# Mutating a minibinder against the flavin reductase RutF

The target is NADH-FMN oxidoreductase RutF, of the flavin reductase (DIM6/NTAB) family, from Actinomycetes.

Target sequence: MARVCTPVCVATTLDRGRPHGTTVSAFTSLSMSPPMVLMALDRGSDLLALIRRTGRLGLNILAGGQSDLALCFARKGADKFADAEWSAESGAARLAGAAAWVGCAVSDLIDGGDHVIVLGTVLRAEAADAAPLTYHARTFGTHCPNADCLNAACACSRGV

Starting binder sequence: RSLEEAMEELEKAQREMKELLKKAKKSGKGLSSEEMEEEFEKQQAFFLAFLIELAEEKKKKNN

Folding the sequences together gives this model.
Amino acid sequence: MARVCTPVCVATTLDRGRPHGTTVSAFTSLSMSPPMVLMALDRGSDLLALIRRTGRLGLNILAGGQSDLALCFARKGADKFADAEWSAESGAARLAGAAAWVGCAVSDLIDGGDHVIVLGTVLRAEAADAAPLTYHARTFGTHCPNADCLNAACACSRGV
Amino acid sequence: RSLEEAMEELEKAQREMKELLKKAKKSGKGLSSEEMEEEFEKQQAFFLAFLIELAEEKKKKNN
């Protein structure tokens, strides 16, 4: 039986035409009606400081083939968007190829101690037919829907 | 049935999270690290299951 995994996203905003983003694992859907999401950002997060000004947040829920993007946006310093294909949408940066896009207006910020919980009202959401990228025990993976997956490149074949 | 079950479980978890957030906001003290981790793990498990079922449904419709 597979162990419980988490989805991975790159959370973004667009500040005066400049995209900013960081890899986040602490996020989920909060409400279906009205559609809302939430995520937790470290209190010292650069992205948190920016979304306080912009009021806009994009969630790029990564697809199974996008672990390189997850690693890229987990780093500090370098221009993370230089090698990424992206477009402006809903006041944030939408990354190409994601399993799902969720563009949001920030509706609330709740103090959670060493983290701030960010609530977003969904402005636009779009899902692809791609399986989401997962993260478990410091290993990236994906869900394989076929019971007999023999492709050596398939992530599910690595776990056995 | 699988997508519908995943959505129902996610919606139940969402109601529980909303109540926790109301209490944290009303108290002004936020959530403890333990409360956050425990509730997030539960929410993310249901959310991941929903995302997987949604992707499967979209594959069926595209074929």

All structures and binding effects here are computed predictions, not measurements.

## Phe40Val and Phe47Trp

What happens when one phenylalanine in the binder's second helix shrinks and another grows?

Result: The variant is a poorer predicted binder, so the starting design remains the incumbent. Binder Phe40 rests on target Ala26, Phe27 and Leu38 through Ala40, and binder Phe47 on target Phe27 through Ser29 and Ile61. The variant cannot be placed reliably, and either mutation could be responsible.

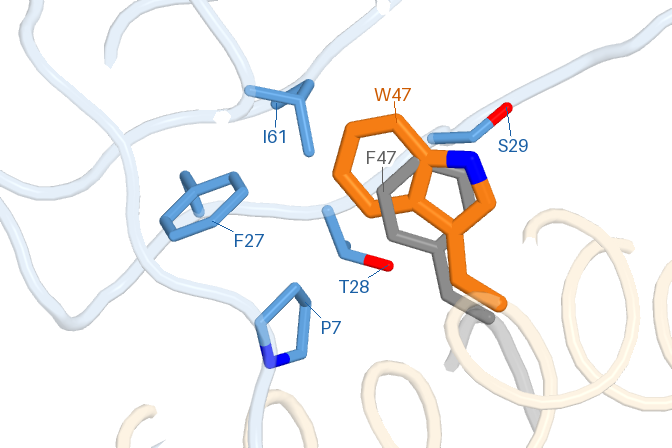
Phe47Trp near target Phe27 and Ile61, with the old side chain gray, the new one orange and target residues blue. Here and below, any dashes link polar atoms that lie close in one sampled model; the text goes by what most predictions agree on, which may be fewer bonds.

## Glu11Tyr and Ala55Arg

Does a larger side chain in each helix help?

Result: The predicted effect is negative. Binder Glu11 lies against target Met32, while binder Ala55 grazes the target's Ala128 to Ala131 loop. Arginine may crowd that loop, but the new contacts are uncertain.

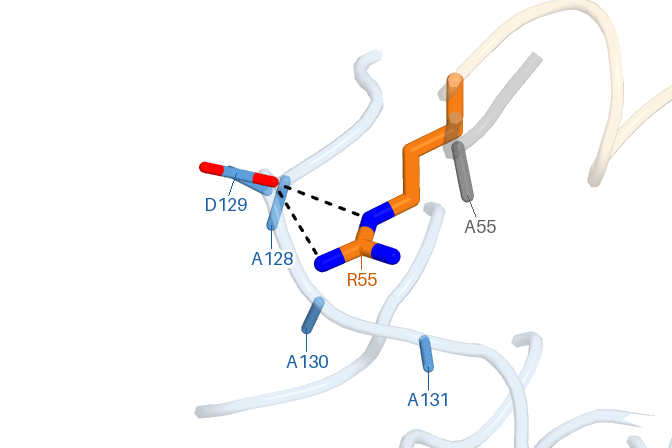
Ala55Arg beside target Ala128 through Ala131.

## Lys29His and Lys58Gly

Can lysines in the connecting loop and second helix be replaced?

Result: This pair ranks worse. Binder Lys29 only brushes target Asp111, whereas binder Lys58 lies along target Ala127 through Asp129. Glycine removes that side chain and may loosen the helix, though no dependable model shows this.

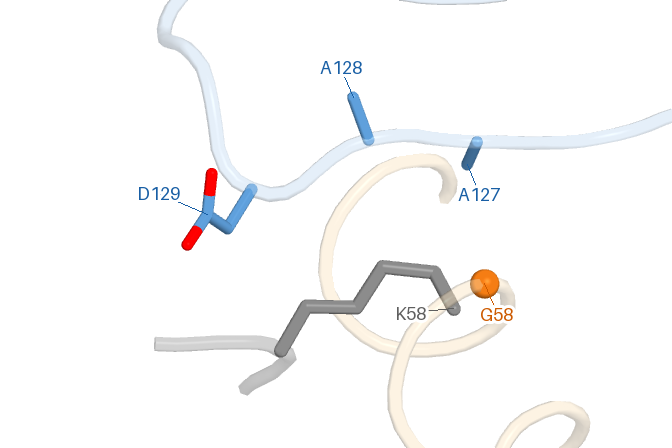
Lys58Gly, overlaid on the earlier design's pose, near target Ala127 through Asp129.

## Glu11Leu and Phe47Arg

What if the first helix loses a charge and the second gains one?

Result: Binding is predicted to weaken greatly. The variant's placement is unresolved, but putting a charge where the binder's ring meets target Phe27 and Ile61 is plausibly costly. Glu11Leu may also contribute.

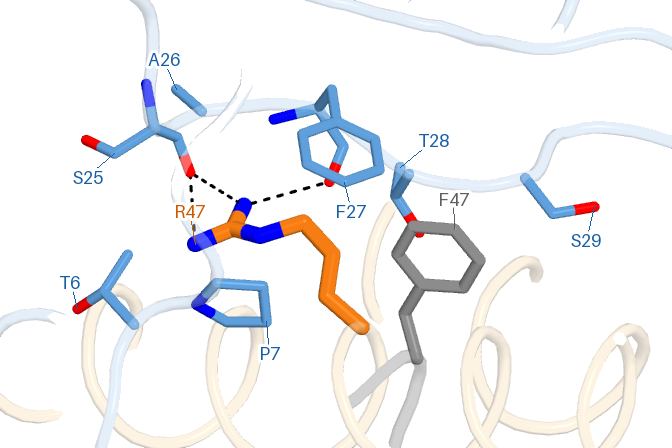
Phe47Arg near target Pro7 and Ser25 through Ser29.

## Phe47Met and Glu56Pro

Does the second helix accept methionine and proline?

Result: The variant ranks worse. Methionine lacks the flat ring that covers target Phe27 through Ser29. Binder Glu56 hardly reaches target Pro145, but proline could distort the helix. Without a trustworthy pose, both explanations remain open.

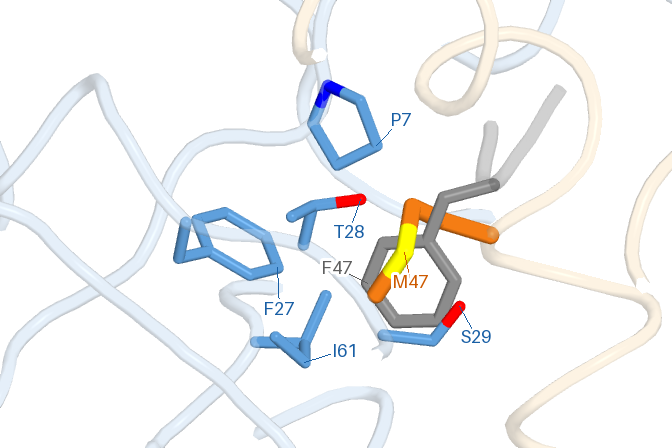
Phe47Met beside target Phe27, Thr28 and Ile61.

## Phe40Met and Lys59Arg

How do a flexible hydrophobic residue and a different positive residue fare in the second helix?

Result: This is a better predicted binder and becomes the incumbent. Binder Met40 keeps target Ala26, Phe27 and Leu38, trading Met39 and Ala40 for Thr28, while Arg59 has less contact with target Asp129 than lysine does. Elsewhere, binder Phe47 gains target Pro7, and binder Met7 eases off target Met32. Methionine may conform better to this surface, but neither mutation is tested alone.

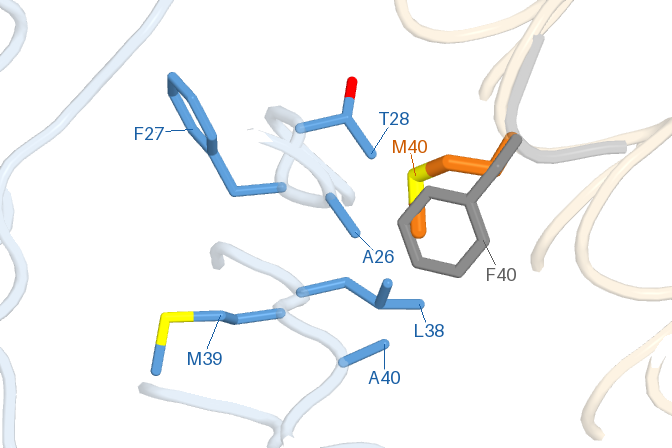
Phe40Met among target Ala26, Phe27, Thr28 and Leu38.

## Met7Arg and Met36Trp

What follows from replacing a methionine in each helix?

Result: The predicted effect is neutral, and the incumbent stays. Binder position 7 only skims target Met32 either way. Trp36 keeps target Ile117 and adds Leu38, but binder Met40 loses target Ala26, so gain and loss may cancel.

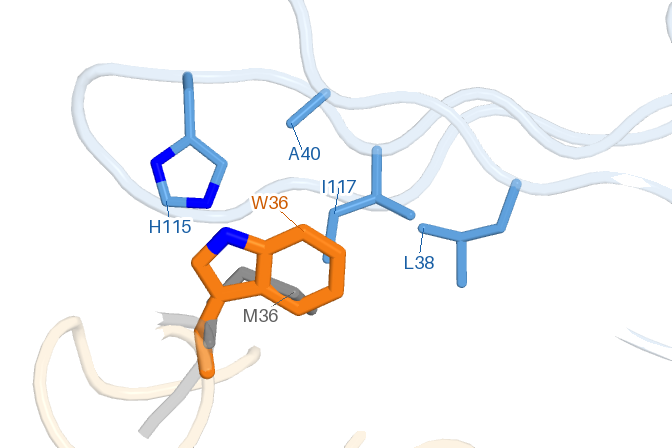
Met36Trp near target Leu38 and Ile117.

## Lys18Arg and Lys58Ala

What if a first-helix lysine grows and a second-helix lysine shrinks?

Result: The pair is predicted to weaken binding. Binder Arg18 exchanges a hydrogen bond to target Ser31 for one to the Leu30 backbone. Ala58 keeps target Asp129 but loses Ala127 and Ala128, a loss that may outweigh binder Leu21 gaining target Ile110.

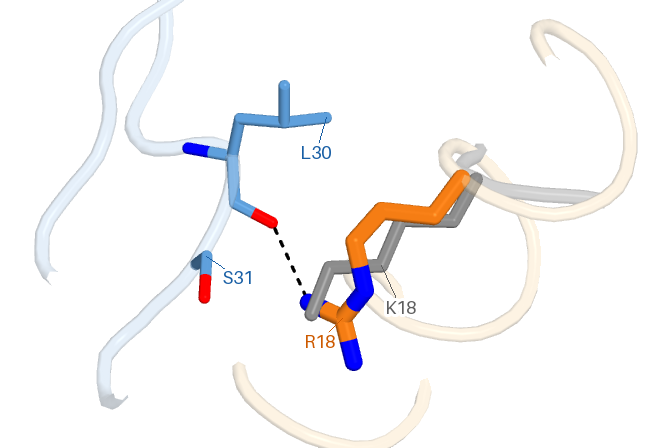
Lys18Arg beside target Leu30 and Ser31.

## Ile52Val

Does removing one carbon from this second-helix residue matter?

Result: The variant ranks about the same and is not kept. Valine still reaches target Pro132 and His143, so the extra carbon appears dispensable.

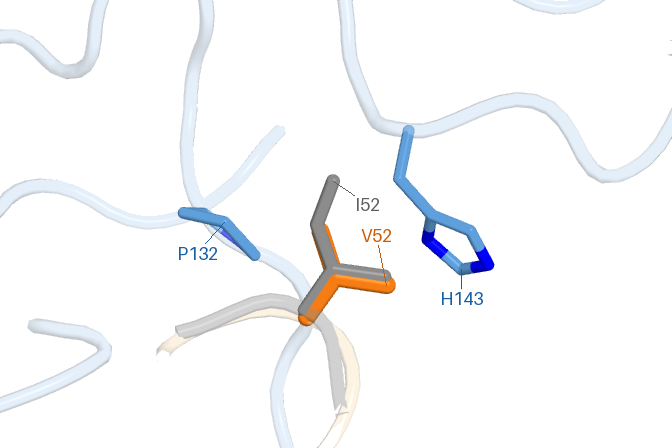
Ile52Val beside target Pro132 and His143.

## Met17Phe

Is an aromatic ring useful at this first-helix position?

Result: Predicted binding is essentially unchanged, so methionine stays. Phenylalanine covers the same hydrophobic target pair, Leu30 and Leu38, while binder Phe47 loses contact with target Pro7.

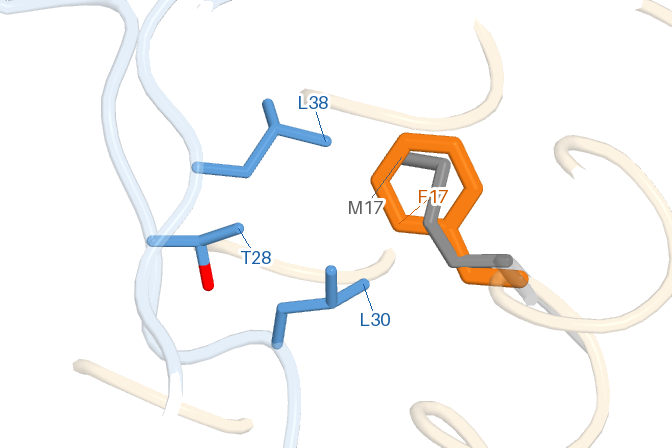
Met17Phe near target Leu30 and Leu38.

## Gln43Thr

How does a shorter polar residue fare in the second helix?

Result: The predicted effect is positive, and Thr43 joins the incumbent. Both side chains sit against target Thr28, so the contacts do not explain the gain. Compact threonine may simply fit more easily.

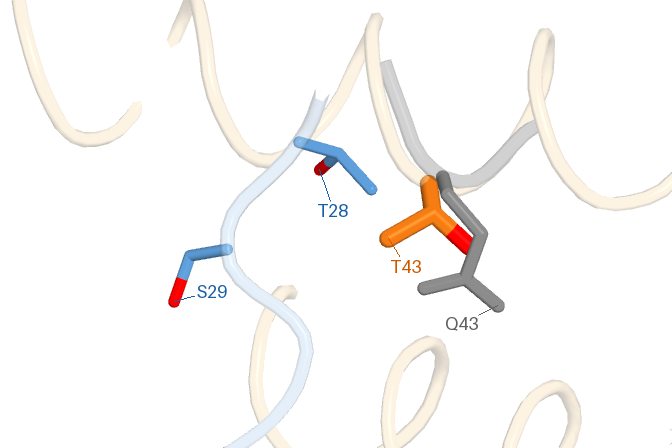
Gln43Thr beside target Thr28 and Ser29.

## Ala55Ile

What does hydrophobic bulk do late in the second helix?

Result: The variant is a far poorer predicted binder. Where alanine grazes the target loop, isoleucine presses on its Ala130 and Pro132. Binder Phe47, Leu51 and Lys58 lose target Thr28, Pro7 and Ala128, respectively. Despite new contacts, including a salt bridge from binder Arg59 to target Asp129, the bulk seems to unseat the helix.

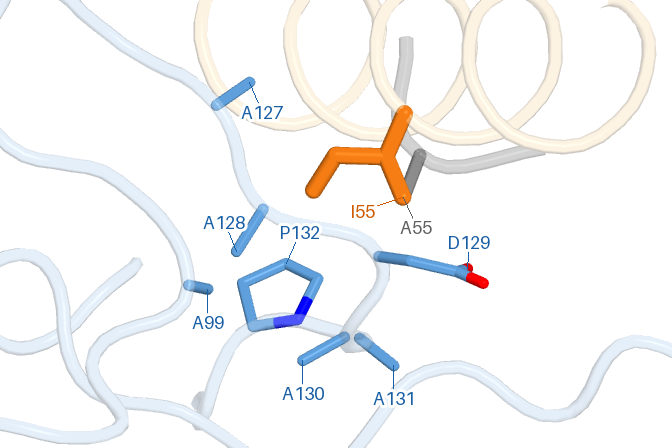
Ala55Ile beside target Ala127 through Pro132.

## Glu11Lys and Leu48Gln

What if the first helix reverses a charge and the second gains an amide?

Result: The predicted effect is strongly negative. Binder Lys11 still meets target Met32. Leu48 spans target Cys5, Thr6, Pro7, Pro132 and Thr134, but glutamine retains only Pro7. An amide probably suits this largely nonpolar patch poorly, although the charge reversal may also matter.

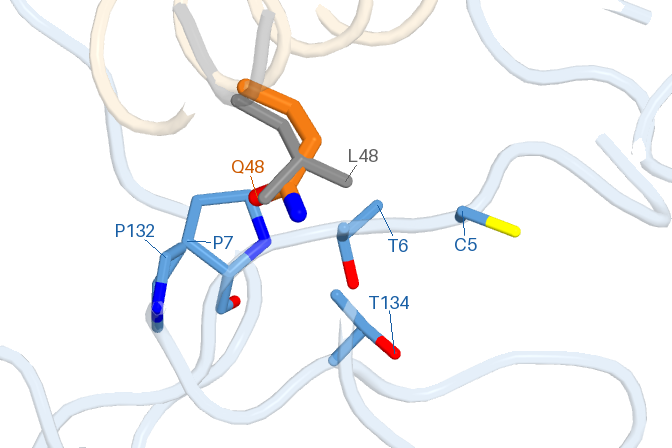
Leu48Gln among target Cys5, Pro7, Pro132 and Thr134.

## Leu48Met

Can another hydrophobic residue serve at the same position?

Result: Methionine ranks worse. It holds target Pro7, Pro132 and Thr134 but gives up Cys5 and Thr6, suggesting that leucine's branched shape matters alongside its hydrophobicity.

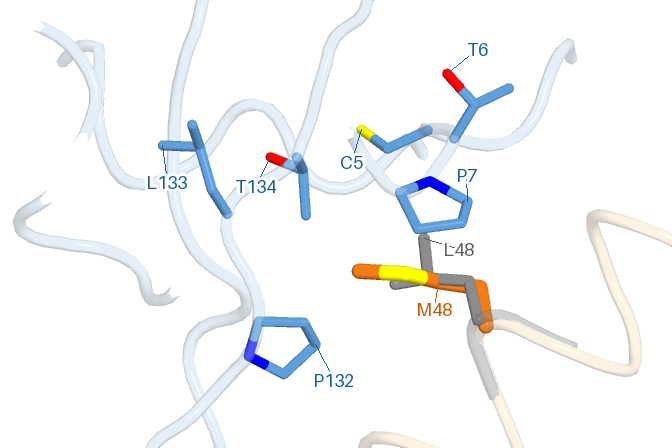
Leu48Met near target Cys5, Thr6, Pro7 and Pro132.

## Lys18Leu and Ile52Ala

How does a shorter, nonpolar side chain in each helix fare?

Result: The variant is a poorer predicted binder. Binder Leu18 keeps target Leu30 but loses Ser31, hydrogen bond included, and Ala52 keeps target His143 but loses Pro132. Binder Leu48 gains target His143, while binder Leu51 loses target Pro7. Either mutation could account for the decline.

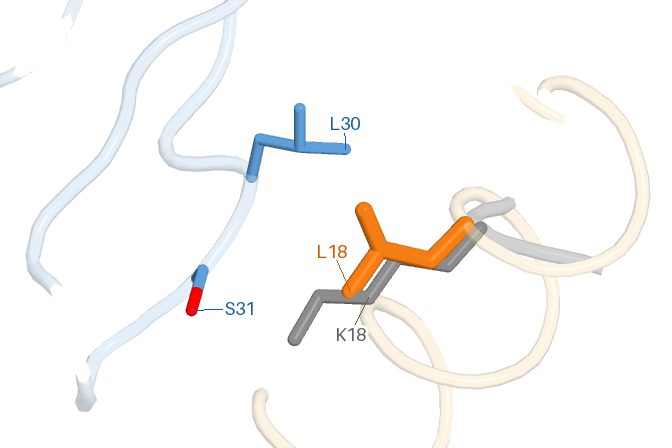
Lys18Leu beside target Leu30 and Ser31.

## Glu11Phe and Met36Arg

What about a ring in the first helix and a positive charge early in the second?

Result: The combination ranks far worse. Binder Phe11 still touches target Met32, and Arg36 adds target His115 to Ile117. Lost contacts do not explain this; a charge beside hydrophobic Ile117 might, as might removing the binder's glutamate.

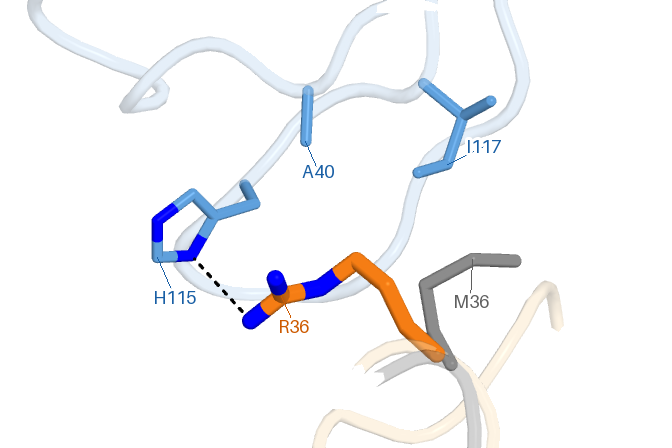
Met36Arg near target His115 and Ile117.

## Lys18Arg

What does this first-helix mutation do alone?

Result: Its predicted effect is neutral, and lysine stays. Arginine again lies against target Leu30 and Ser31, moving the hydrogen bond from Ser31 to the Leu30 backbone. This points to Lys58Ala as the likelier cause of the earlier pair's decline.

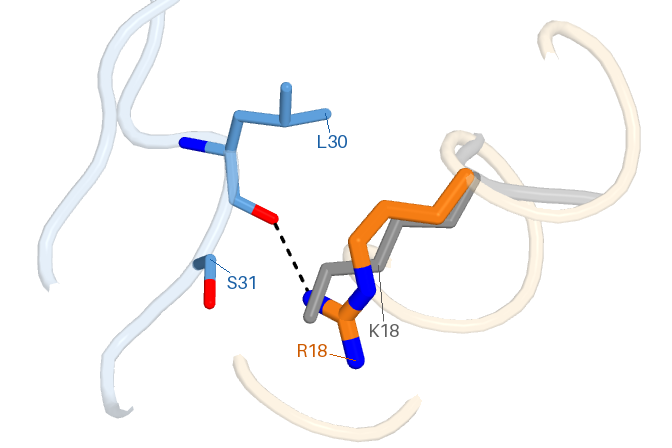
Lys18Arg with target Leu30 and Ser31.

## Thr43Tyr

Does this second-helix position accept a large ring?

Result: Tyrosine is predicted to weaken binding sharply. Threonine rests against target Thr28, whereas the variant has no reliable placement. Limited room would fit threonine ranking above glutamine, and tyrosine far below threonine.

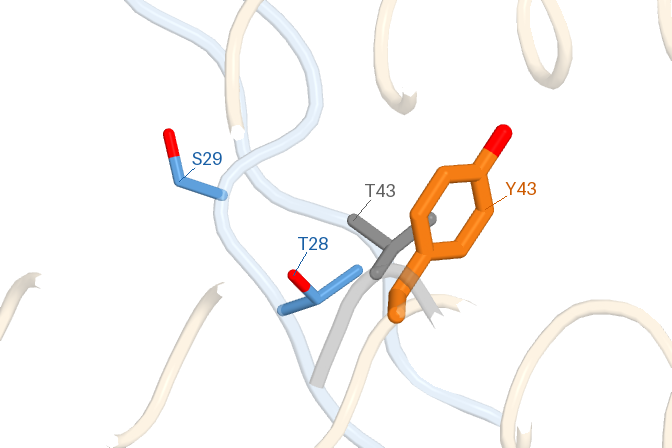
Thr43Tyr beside target Thr28 and Ser29.

## Met17Phe and Met36Trp

What happens when these aromatic mutations, one per helix, are combined?

Result: The variant is a far better predicted binder and becomes the incumbent. Binder Phe17 keeps target Leu30 and Leu38. Where Met36 meets only target Ile117, tryptophan also reaches Ala40, Gly112 and His115 and hydrogen bonds to the Gly112 backbone. Binder Lys58 gains a hydrogen bond to the target's Ala127 backbone, while binder Leu51 loses target Pro7.

Neither mutation helps in its earlier variant, so the rings may cooperate. However, those variants lack Thr43, and one also carries Met7Arg, so the background may matter too.

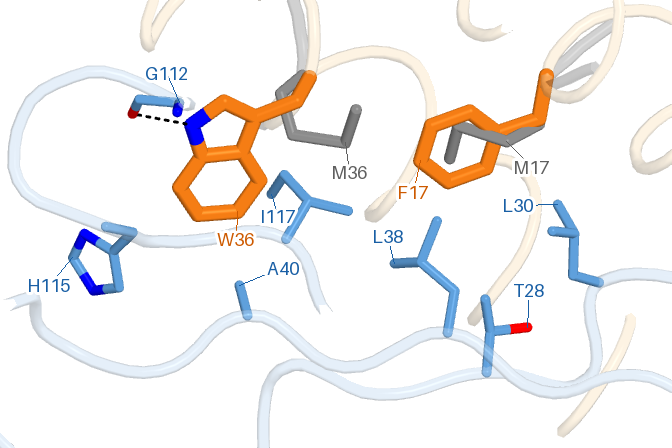
Met17Phe and Met36Trp among target Leu30, Leu38, Gly112, His115 and Ile117.

## Phe40Met, Lys59Arg, Gln43Thr, Met17Phe and Met36Trp together

The best design carries these five mutations and is a far better predicted binder than the start, with a confidently modelled interface.

Final sequence: RSLEEAMEELEKAQREFKELLKKAKKSGKGLSSEEWEEEMEKTQAFFLAFLIELAEEKRKKNN

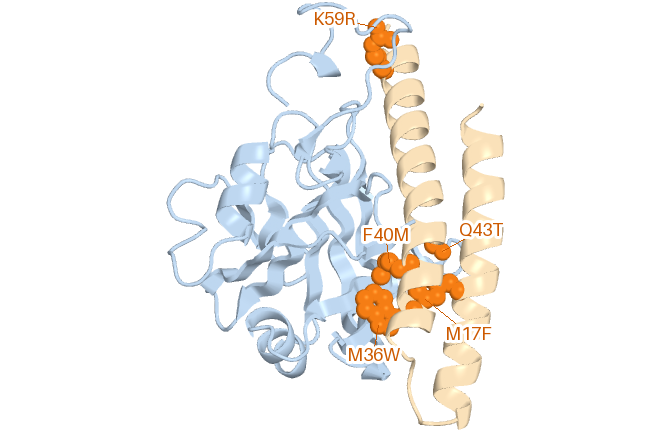
The final complex, with the target pale blue, the binder pale orange and side chains that differ from the start as orange spheres.

## What does this target want from a binder?

The predictions favor hydrophobic cover for the target's strands: binder Phe17 on target Leu30 and Leu38, paired with Trp36 by target Ile117 and Gly112, flexible Met40 near target Phe27, and aromatic Phe47 reaching target Ile61. On the binder, they also favor branched Leu48, compact Thr43, small Ala55, and isoleucine or valine at 52.

Polar contacts complete the modelled interface. Binder Gln14 and Gln44 hydrogen bond to the target backbone, and binder Lys25 pairs with target Asp108. Lysine or arginine serves at binder position 18, and the long Lys58 reaches target Ala127 through Asp129.

The predictions disfavor bulk at binder positions 43 and 55 and replacing Leu48. Less certainly, since these mutations occur only in pairs, they disfavor replacing Phe47 or Glu11, shortening Lys58, placing a charge at 36, and putting proline in the second helix.